User: The site on the probable GTP-binding protein EngB mixes arginines, aspartates, hydrophobic side chains and exposed loop backbone. How does a nanobody satisfy such varied chemistry?

Target: MNNRYQQASFAFSANREDQLAADARIEIAFAGRSNAGKSSALNTLTNQKALARVSRTPGRTQLINYFALPEAGCYLVDLPGYGYAEVPEQMRAHWQALLGRYLLTRAVLRGIVLLMDIRHPMKDLDIRMLECCAERQLPAHILLTKADKLSRGAAGKQLQAVRGELANWHAPFSVQMFSSLKKEGLPALVAQLDQWMAGDDDAC

Starting nanobody: QVQLQESGGGLVQAGGSLRLSCAASGNISRIYIMGWYRQAPGKEREFVAAINRYGAAEYADSVKGRFTISRDNAKNTVYLQMNSLKPEDTAVYYCASRSRKYWGQGTQVTVSS

The two are predicted to dock like this:
């Protein structure tokens, strides 16, 4: 299996918009609540446990982390987690503004992988993220993570509930189950990312 | 093949406004990001603004707040609305892909004091 994501390597961190990758041709961003399993999903996708540990290092959880793919100018972008329970309202509003500016101004962004714990999907901040994407018709691919925490029947019921809710959005949104522990859903995720990477002169 | 054609340039007084258009034809699916660049006499061509398929836009610092890039996907056209024009905005303005593989022929914008 040829999988460019398994060759990802840490490039740098950014904490301001003027520090984003100047050479970027394509970015795919990963977002979600801080406890939604984003680091585990990135480790599974890249098959490199040390890679996502950089994003969990103290002082780096509030940073934008760039991971270079083998094609020049192509990056996975690990956005700061949102919804920290112990964060003041002002800091939460600041994070939402920063994320909104990224979506509004980052021309090389191709889509958002949005992680939600399958047990608690579609929380307020998830919905606000989807609203930002829908306003601009920016593709979003939802990963319902930790599917191994539910029975197969319960996981399927949650998937269908989220699909039903997304049908009302009139936006290029999709959803799948994902389990980092069982490595289930990886081929579908790779296929979605490859689709976003392809199809034009800036493609990887 | 993609062909890009700019229009809307001209002479305008400082403080005035002008709207440039860039019509694209051919296989436009090859272009994810469209941009505007400009070149003043004796200077290098410089970035002005860019917009992707979904409307995310970037601007050079020198034009932020004064210029607005937009696109009409149905018409395969990209626009540059230029407000509060200054003499230093005088240049030939080019529409181009981000990869710089496709360029228009340029349109002259002259801002008189």
């Amino acid at each position: 299996m040829n999988n460019r994501y398994q060759q990802a390597s840490f490039a740098f961190s950014a904490n301001r918009e003027d520090q984003l990758a100047a050479d970027a041709r394509i970015e795919i961003a990963f977002a979600g609540r801080s406890n939604a399993g984003k680091s585990s999903a990135l480790n599974t996708l890249t098959n490199q446990k040390a890679l996502a540990r950089v994003s969990r290092t103290p002082g780096r959880t509030q940073l934008i982390n760039y991971f270079a793919l083998p094609e020049a100018g192509c990056y996975l972008v690990d956005l700061p987690g949102y919804g920290y329970a112990e964060v003041p309202e002002q800091m939460r509003a600041h994070w939402q503004a920063l994320l909104g500016r990224y979506l509004l101004t980052r021309a090389v962004l191709r889509g958002i992988v949005l992680l939600m714990d399958i047990r608690h999907p579609m929380k307020d901040l998830d919905i606000r993220m989807l609203e930002c994407c829908a306003e601009r018709q920016l593709p979003a691919h939802i990963l319902l993570t930790k599917a191994d925490k539910l029975s197969r029947g319960a996981a399927g019921k949650q998937l269908q509930a989220v699909r039903g809710e997304l049908a009302n959005w009139h936006a290029p949104f999709s959803v799948q189950m994902f389990s980092s522990l069982k490595k289930e859903g990886l081929p579908a995720l790779v296929a979605q990312l490859d689709q976003w990477m392809a199809g034009d002169d800036d493609a990887c | 093949q993609v062909q890009l054609q700019e229009s809307g340039g001209g002479l305008v007084q400082a403080g005035g406004s002008l709207r440039l258009s860039c019509a694209a034809s051919g296989n436009i699916s090859r272009i994810y990001i469209m941009g505007w660049y400009r070149q003043a006499p004796g200077k290098e061509r410089e970035f002005v603004a860019a917009i992707n398929r979904y409307g995310a836009a970037e601007y050079a610092d020198s034009v932020k707040g004064r210029f607005t890039i937009s696109r009409d996907n149905a018409k395969n056209t990209v626009y540059l609305q230029m407000n509060s024009l200054k003499p230093e905005d005088t240049a030939v303005y080019y529409c181009a892909s981000r990869s710089r593989k496709y360029w228009g022929q340029g349109t002259q914008v002259t801002v008189s004091s």

Expert: Every structure and binding outcome here is computed, not measured. Numbering runs sequentially along each chain, without an antibody scheme. Initially, the binder's CDR1 and CDR2 meet the target's Arg106–Arg110 loop, and all three CDRs reach its acidic tail. Each variant builds on the best design so far, the incumbent.

User: Would E58Q mature affinity?

Expert: No, predicted affinity erodes sharply. The binder's Glu58, in CDR2, forms a salt bridge with target Arg106 and a hydrogen bond to the Ala107 backbone. With glutamine, no reliable binding pose emerges. The shapes are similar, which suggests the charge matters.

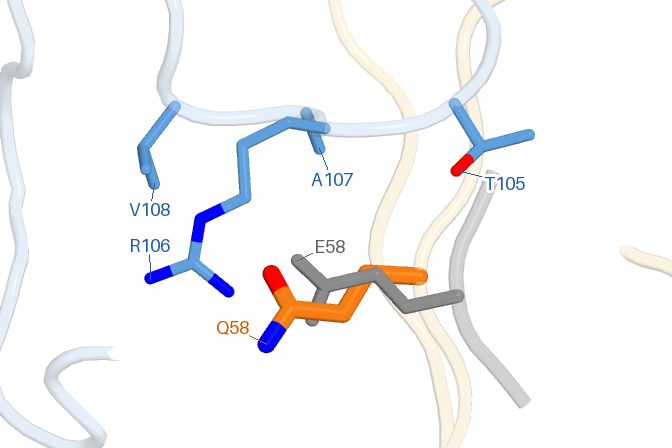
E58Q is shown with the old side chain gray, the new one orange, and target residues Thr105 to Val108 blue. Each close-up shows one of several predicted models, with close polar atoms joined by dashes; the description keeps to bonds found in a majority of the models.

User: I can only afford variants that improve binding. Does G55F qualify?

Expert: It doesn't; predicted binding falls steeply. The binder's Gly55, in CDR2, hydrogen-bonds through its backbone to target Arg136, while the phenylalanine variant cannot be placed with confidence. This spot may need glycine's small size or backbone freedom.

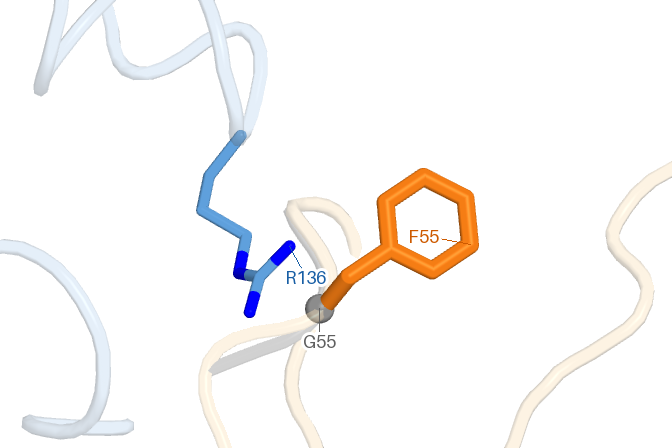
G55F is shown beside target Arg136.

User: Claim: Y32N with Y54R binds about as well as the incumbent. True or false?

Expert: False; it is predicted to bind better and becomes the incumbent. In CDR1, Tyr32 bonded to the target's Leu109 backbone and lay against Arg110 and Asp200; asparagine keeps only the Asp200 contact. In CDR2, Tyr54 rested on target Gln137, Leu138 and Pro139; arginine touches Arg136 and Leu138 and takes over the Leu109 bond. Binder Glu58 also settles against target Arg106. A long hydrogen-bond donor plausibly suits exposed backbone, but neither mutation can be credited alone.

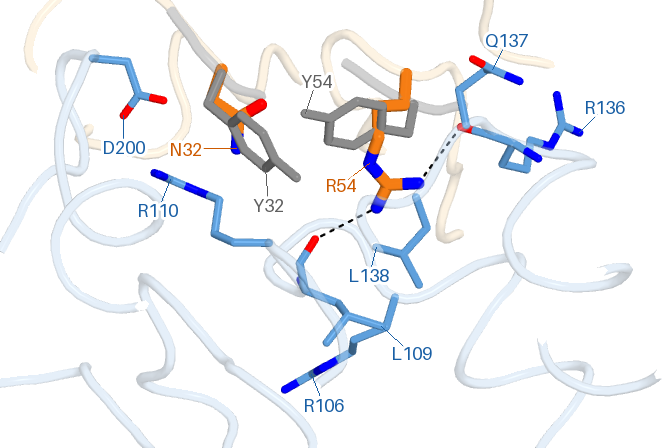
Y32N and Y54R are shown with target Leu109, Arg110, Arg136, Leu138 and Asp200.

User: Is E58M an affinity-maturing change?

Expert: No, modelled affinity drops greatly, and the pose becomes uncertain. Methionine offers packing surface but cannot reproduce binder Glu58's salt bridge to target Arg106 or its bond to Ala107, again pointing to the carboxylate.

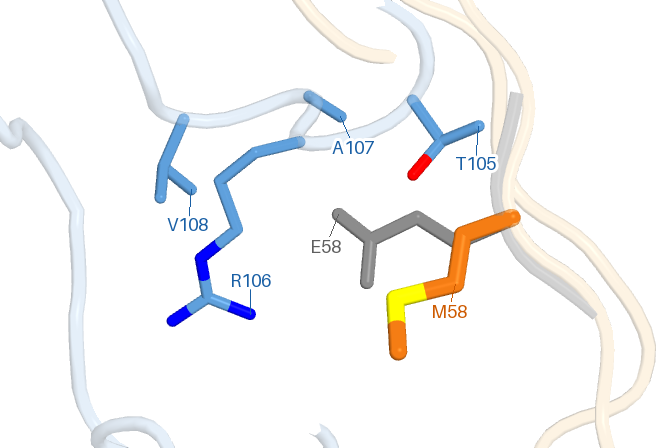
E58M is overlaid on the earlier pose near target Arg106 and Ala107.

User: Does I33V earn a place in my budget?

Expert: It does; predicted binding rises, and it is carried forward. Valine keeps this CDR1 position's hydrophobic contact with target Ala107 and Val108, and its backbone gains a hydrogen bond to Asp202. Binder Arg98 now leans on target Val108, though it also nears the like-charged Arg106. The smaller side chain may let the loops seat more closely.

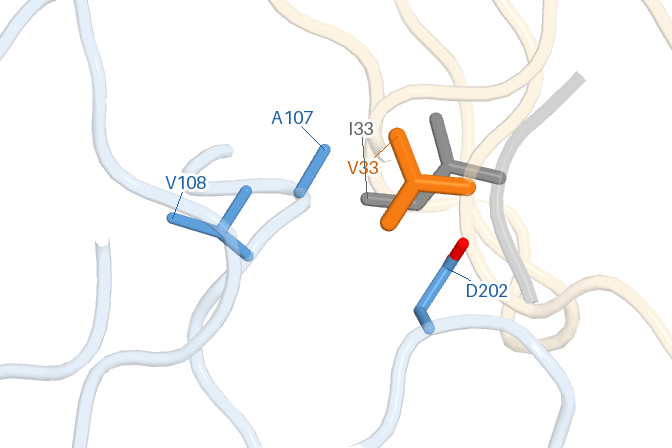
I33V is shown with target Ala107, Val108 and Asp202.

User: True or false: S99Y leaves binding about equal?

Expert: False; it is predicted to bind worse. Ser99, in CDR3, only grazes target Arg25, Asp201 and Asp202. Tyrosine lies against Arg25, but binder Val33 loses its backbone bond to target Asp202. The ring's bulk may disturb the tail.

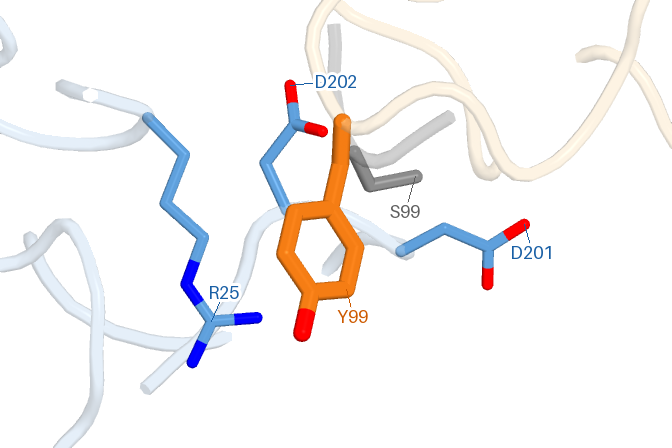
S99Y is shown with target Arg25, Asp201 and Asp202.

User: Would V33A with A56G mature affinity?

Expert: No, computed affinity erodes badly, with no dependable pose. Both mutations trim nonpolar contacts: binder Val33 covered target Ala107 and Val108, and Ala56, in CDR2, met target Thr105. Either loss, or a floppier loop, could be responsible.

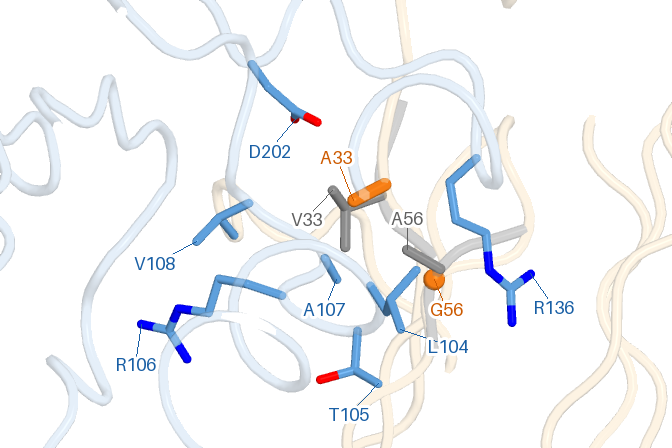
V33A and A56G are shown with target Thr105, Ala107 and Val108.

User: Does R54Y with G55L qualify as an improvement?

Expert: It doesn't; expected binding is far weaker, and no convincing complex forms. Binder Arg54 bonded to the target backbone at Leu109 and Arg136, while Gly55 skimmed Arg136. Losing those bonds could hurt, as could crowding from leucine, which would agree with G55F.

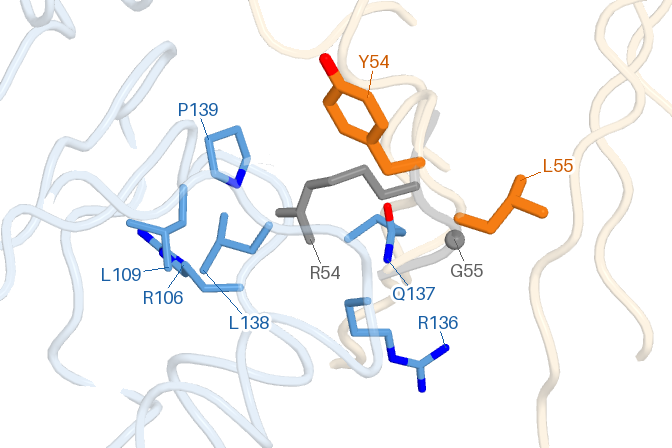
R54Y and G55L are shown with target Leu109, Arg136 and Leu138.

User: Claim: R54V and the incumbent bind about equally.

Expert: False; the variant is modelled to bind worse. Arginine's bonds to the target backbone and its contact with Leu138 vanish, and valine, short and nonpolar, makes no lasting contact. Binder Ala56 also leaves target Thr105, and binder Lys64 approaches the like-charged target Arg101. Reach and hydrogen bonding both appear useful here.

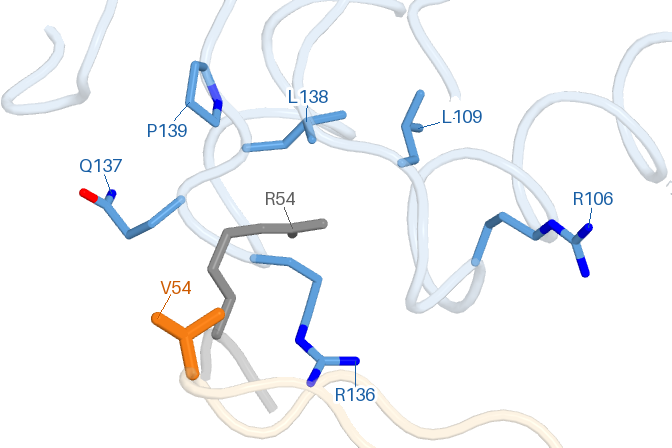
R54V is shown with target Leu109, Arg136 and Leu138.

User: Would V33A with A56N count as maturation?

Expert: No, predicted affinity falls sharply, leaving no trustworthy pose. Alanine offers less surface to target Ala107 and Val108, and asparagine puts a larger, polar group where binder Ala56 met target Thr105. Both V33A variants fare badly, but neither isolates that mutation.

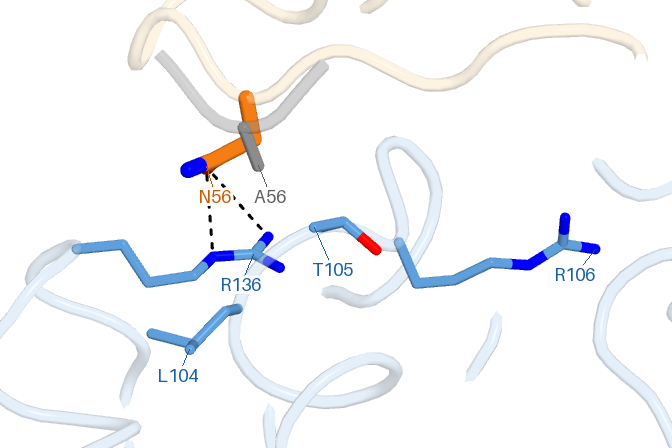
A56N is shown with target Leu104, Thr105, Arg106 and Arg136.

User: Is N32F with A57Q worth my budget?

Expert: No; predicted binding is flat, so the incumbent stays. Binder Phe32 keeps the backbone bond to target Asp202 and adds packing against Arg110 and Asp202. In CDR2, Gln57 brushes target Thr105, as alanine did. Binder Ser99 gains a bond to target Asp202, while binder Glu58 loses packing against target Ala107, so the changes may cancel.

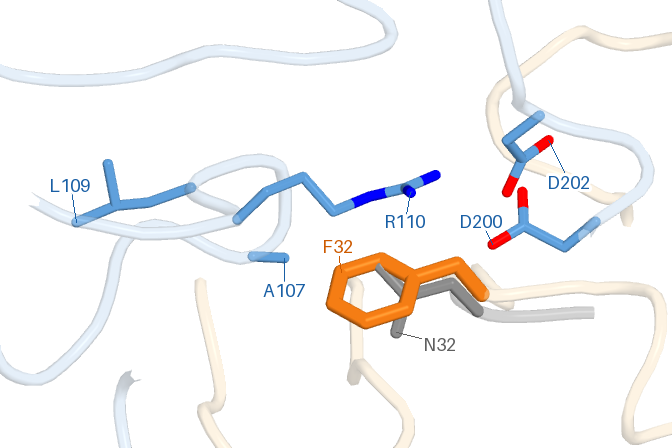
N32F is shown with target Leu109, Arg110 and Asp202.

User: True or false: A57D binds about as well as the incumbent?

Expert: True, as predicted, and it isn't kept. Alanine hardly touched target Thr105, whereas aspartate forms a salt bridge with Arg136, and binder Ser99 gains a backbone bond to target Asp202. The cost of stripping water from the charges may offset these gains.

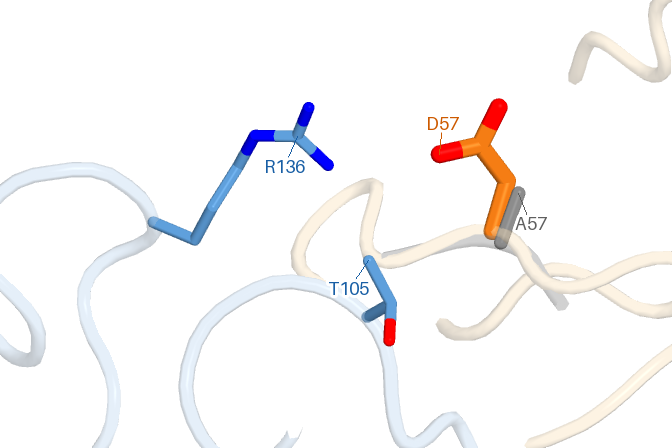
A57D is shown with target Thr105 and Arg136.

User: Does I51V mature affinity?

Expert: No, computed affinity stays flat, and isoleucine remains. Either side chain at this CDR2 position scarcely reaches target Ala107, so the missing carbon probably matters little. Binder Asn32 picks up contact with target Arg110, without evident benefit.

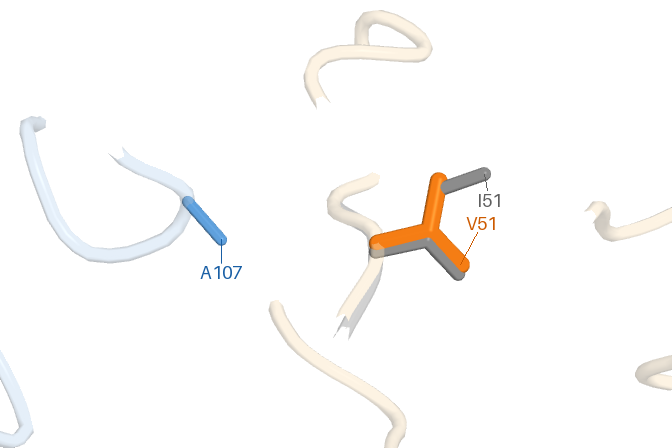
I51V is shown beside target Ala107.

User: Does N32Y with R100G make the budget?

Expert: It does; predicted binding goes up, making this the incumbent. Binder Tyr32 keeps the backbone bond to target Asp202, lies against Arg110 and Asp202, and bonds to the Leu109 backbone, which phenylalanine did not. Binder Ser99 also touches and bonds to target Asp202. In CDR3, neither Arg100 nor Gly100 holds a steady contact, but glycine could alter the loop, so the gain belongs to the pair.

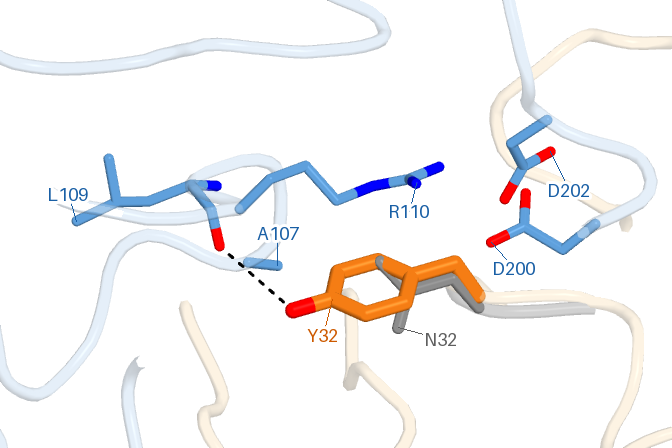
N32Y is shown with target Leu109, Arg110 and Asp202.

User: Claim: K101R makes little difference to binding.

Expert: False; modelled binding is worse. Lys101, in CDR3, lightly touches target Asp201, whereas arginine finds no stable partner. Binder Arg98 gains a bond to the target's Ala22 backbone. These contacts don't clearly explain the decline.

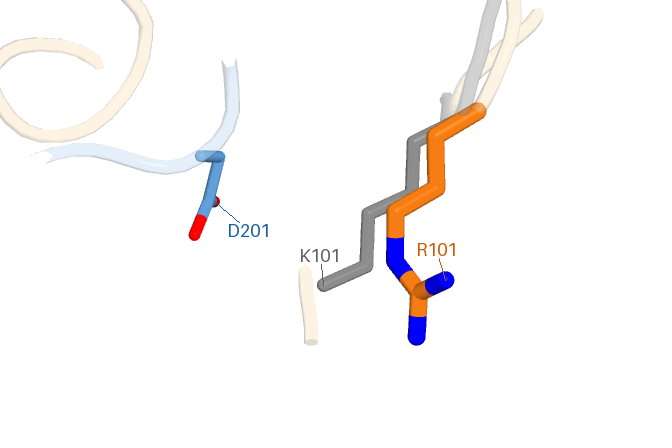
K101R is shown near target Asp201.

User: Would R30V with E58Y mature affinity?

Expert: No, predicted affinity erodes severely, and the pose is unresolved. Arg30, in CDR1, held target Asp201 through packing, a salt bridge and a backbone bond, while binder Glu58 paired with target Arg106. Both binder charges are removed. The other Glu58 replacements suggest that losing it could suffice, leaving the effect of R30V unknown.

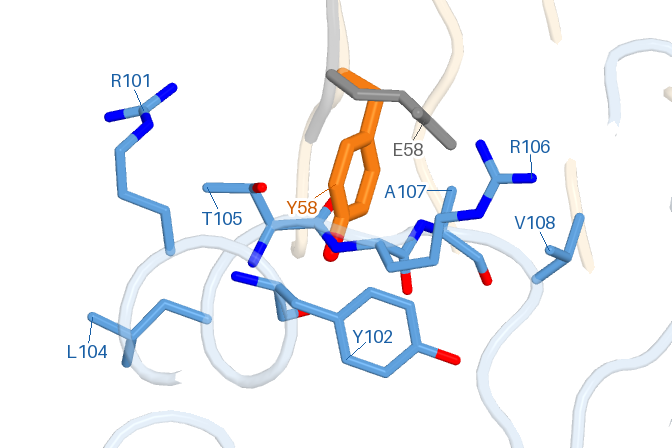
E58Y is overlaid on the earlier pose near target Thr105, Arg106 and Ala107.

User: Which design comes out best overall?

Expert: The one carrying I33V, Y54R and R100G, with Tyr32 restored. It has a confidently modelled interface and is predicted to bind far better than the start.

Final nanobody: QVQLQESGGGLVQAGGSLRLSCAASGNISRIYVMGWYRQAPGKEREFVAAINRRGAAEYADSVKGRFTISRDNAKNTVYLQMNSLKPEDTAVYYCASRSGKYWGQGTQVTVSS

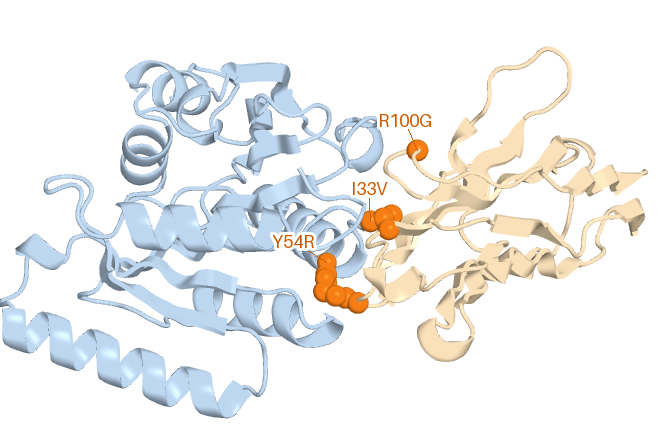
The final complex shows the target in pale blue and the binder in pale orange, with side chains changed from the start as orange spheres.

User: What does this target want from a binder?

Expert: The predictions favor glutamate at binder position 58 to pair with target Arg106, and a long donor, arginine, at 54 to reach the target backbone at Leu109 and Arg136. They favor a compact hydrophobe, valine, at 33 against target Ala107 and Val108, and glycine at 55. Binder Tyr32 and Ala56 also appear to fit, though that evidence comes from paired mutations. Binder Arg30, Arg53, Ser99 and Tyr102 hold the target's acidic tail through salt bridges and hydrogen bonds.

The predictions argue against neutralizing binder position 58, adding bulk at 55 or 99, placing valine at 54 or arginine at 101, and cutting 33 to alanine while altering 56. An added contact, even a salt bridge at 57, need not improve expected binding.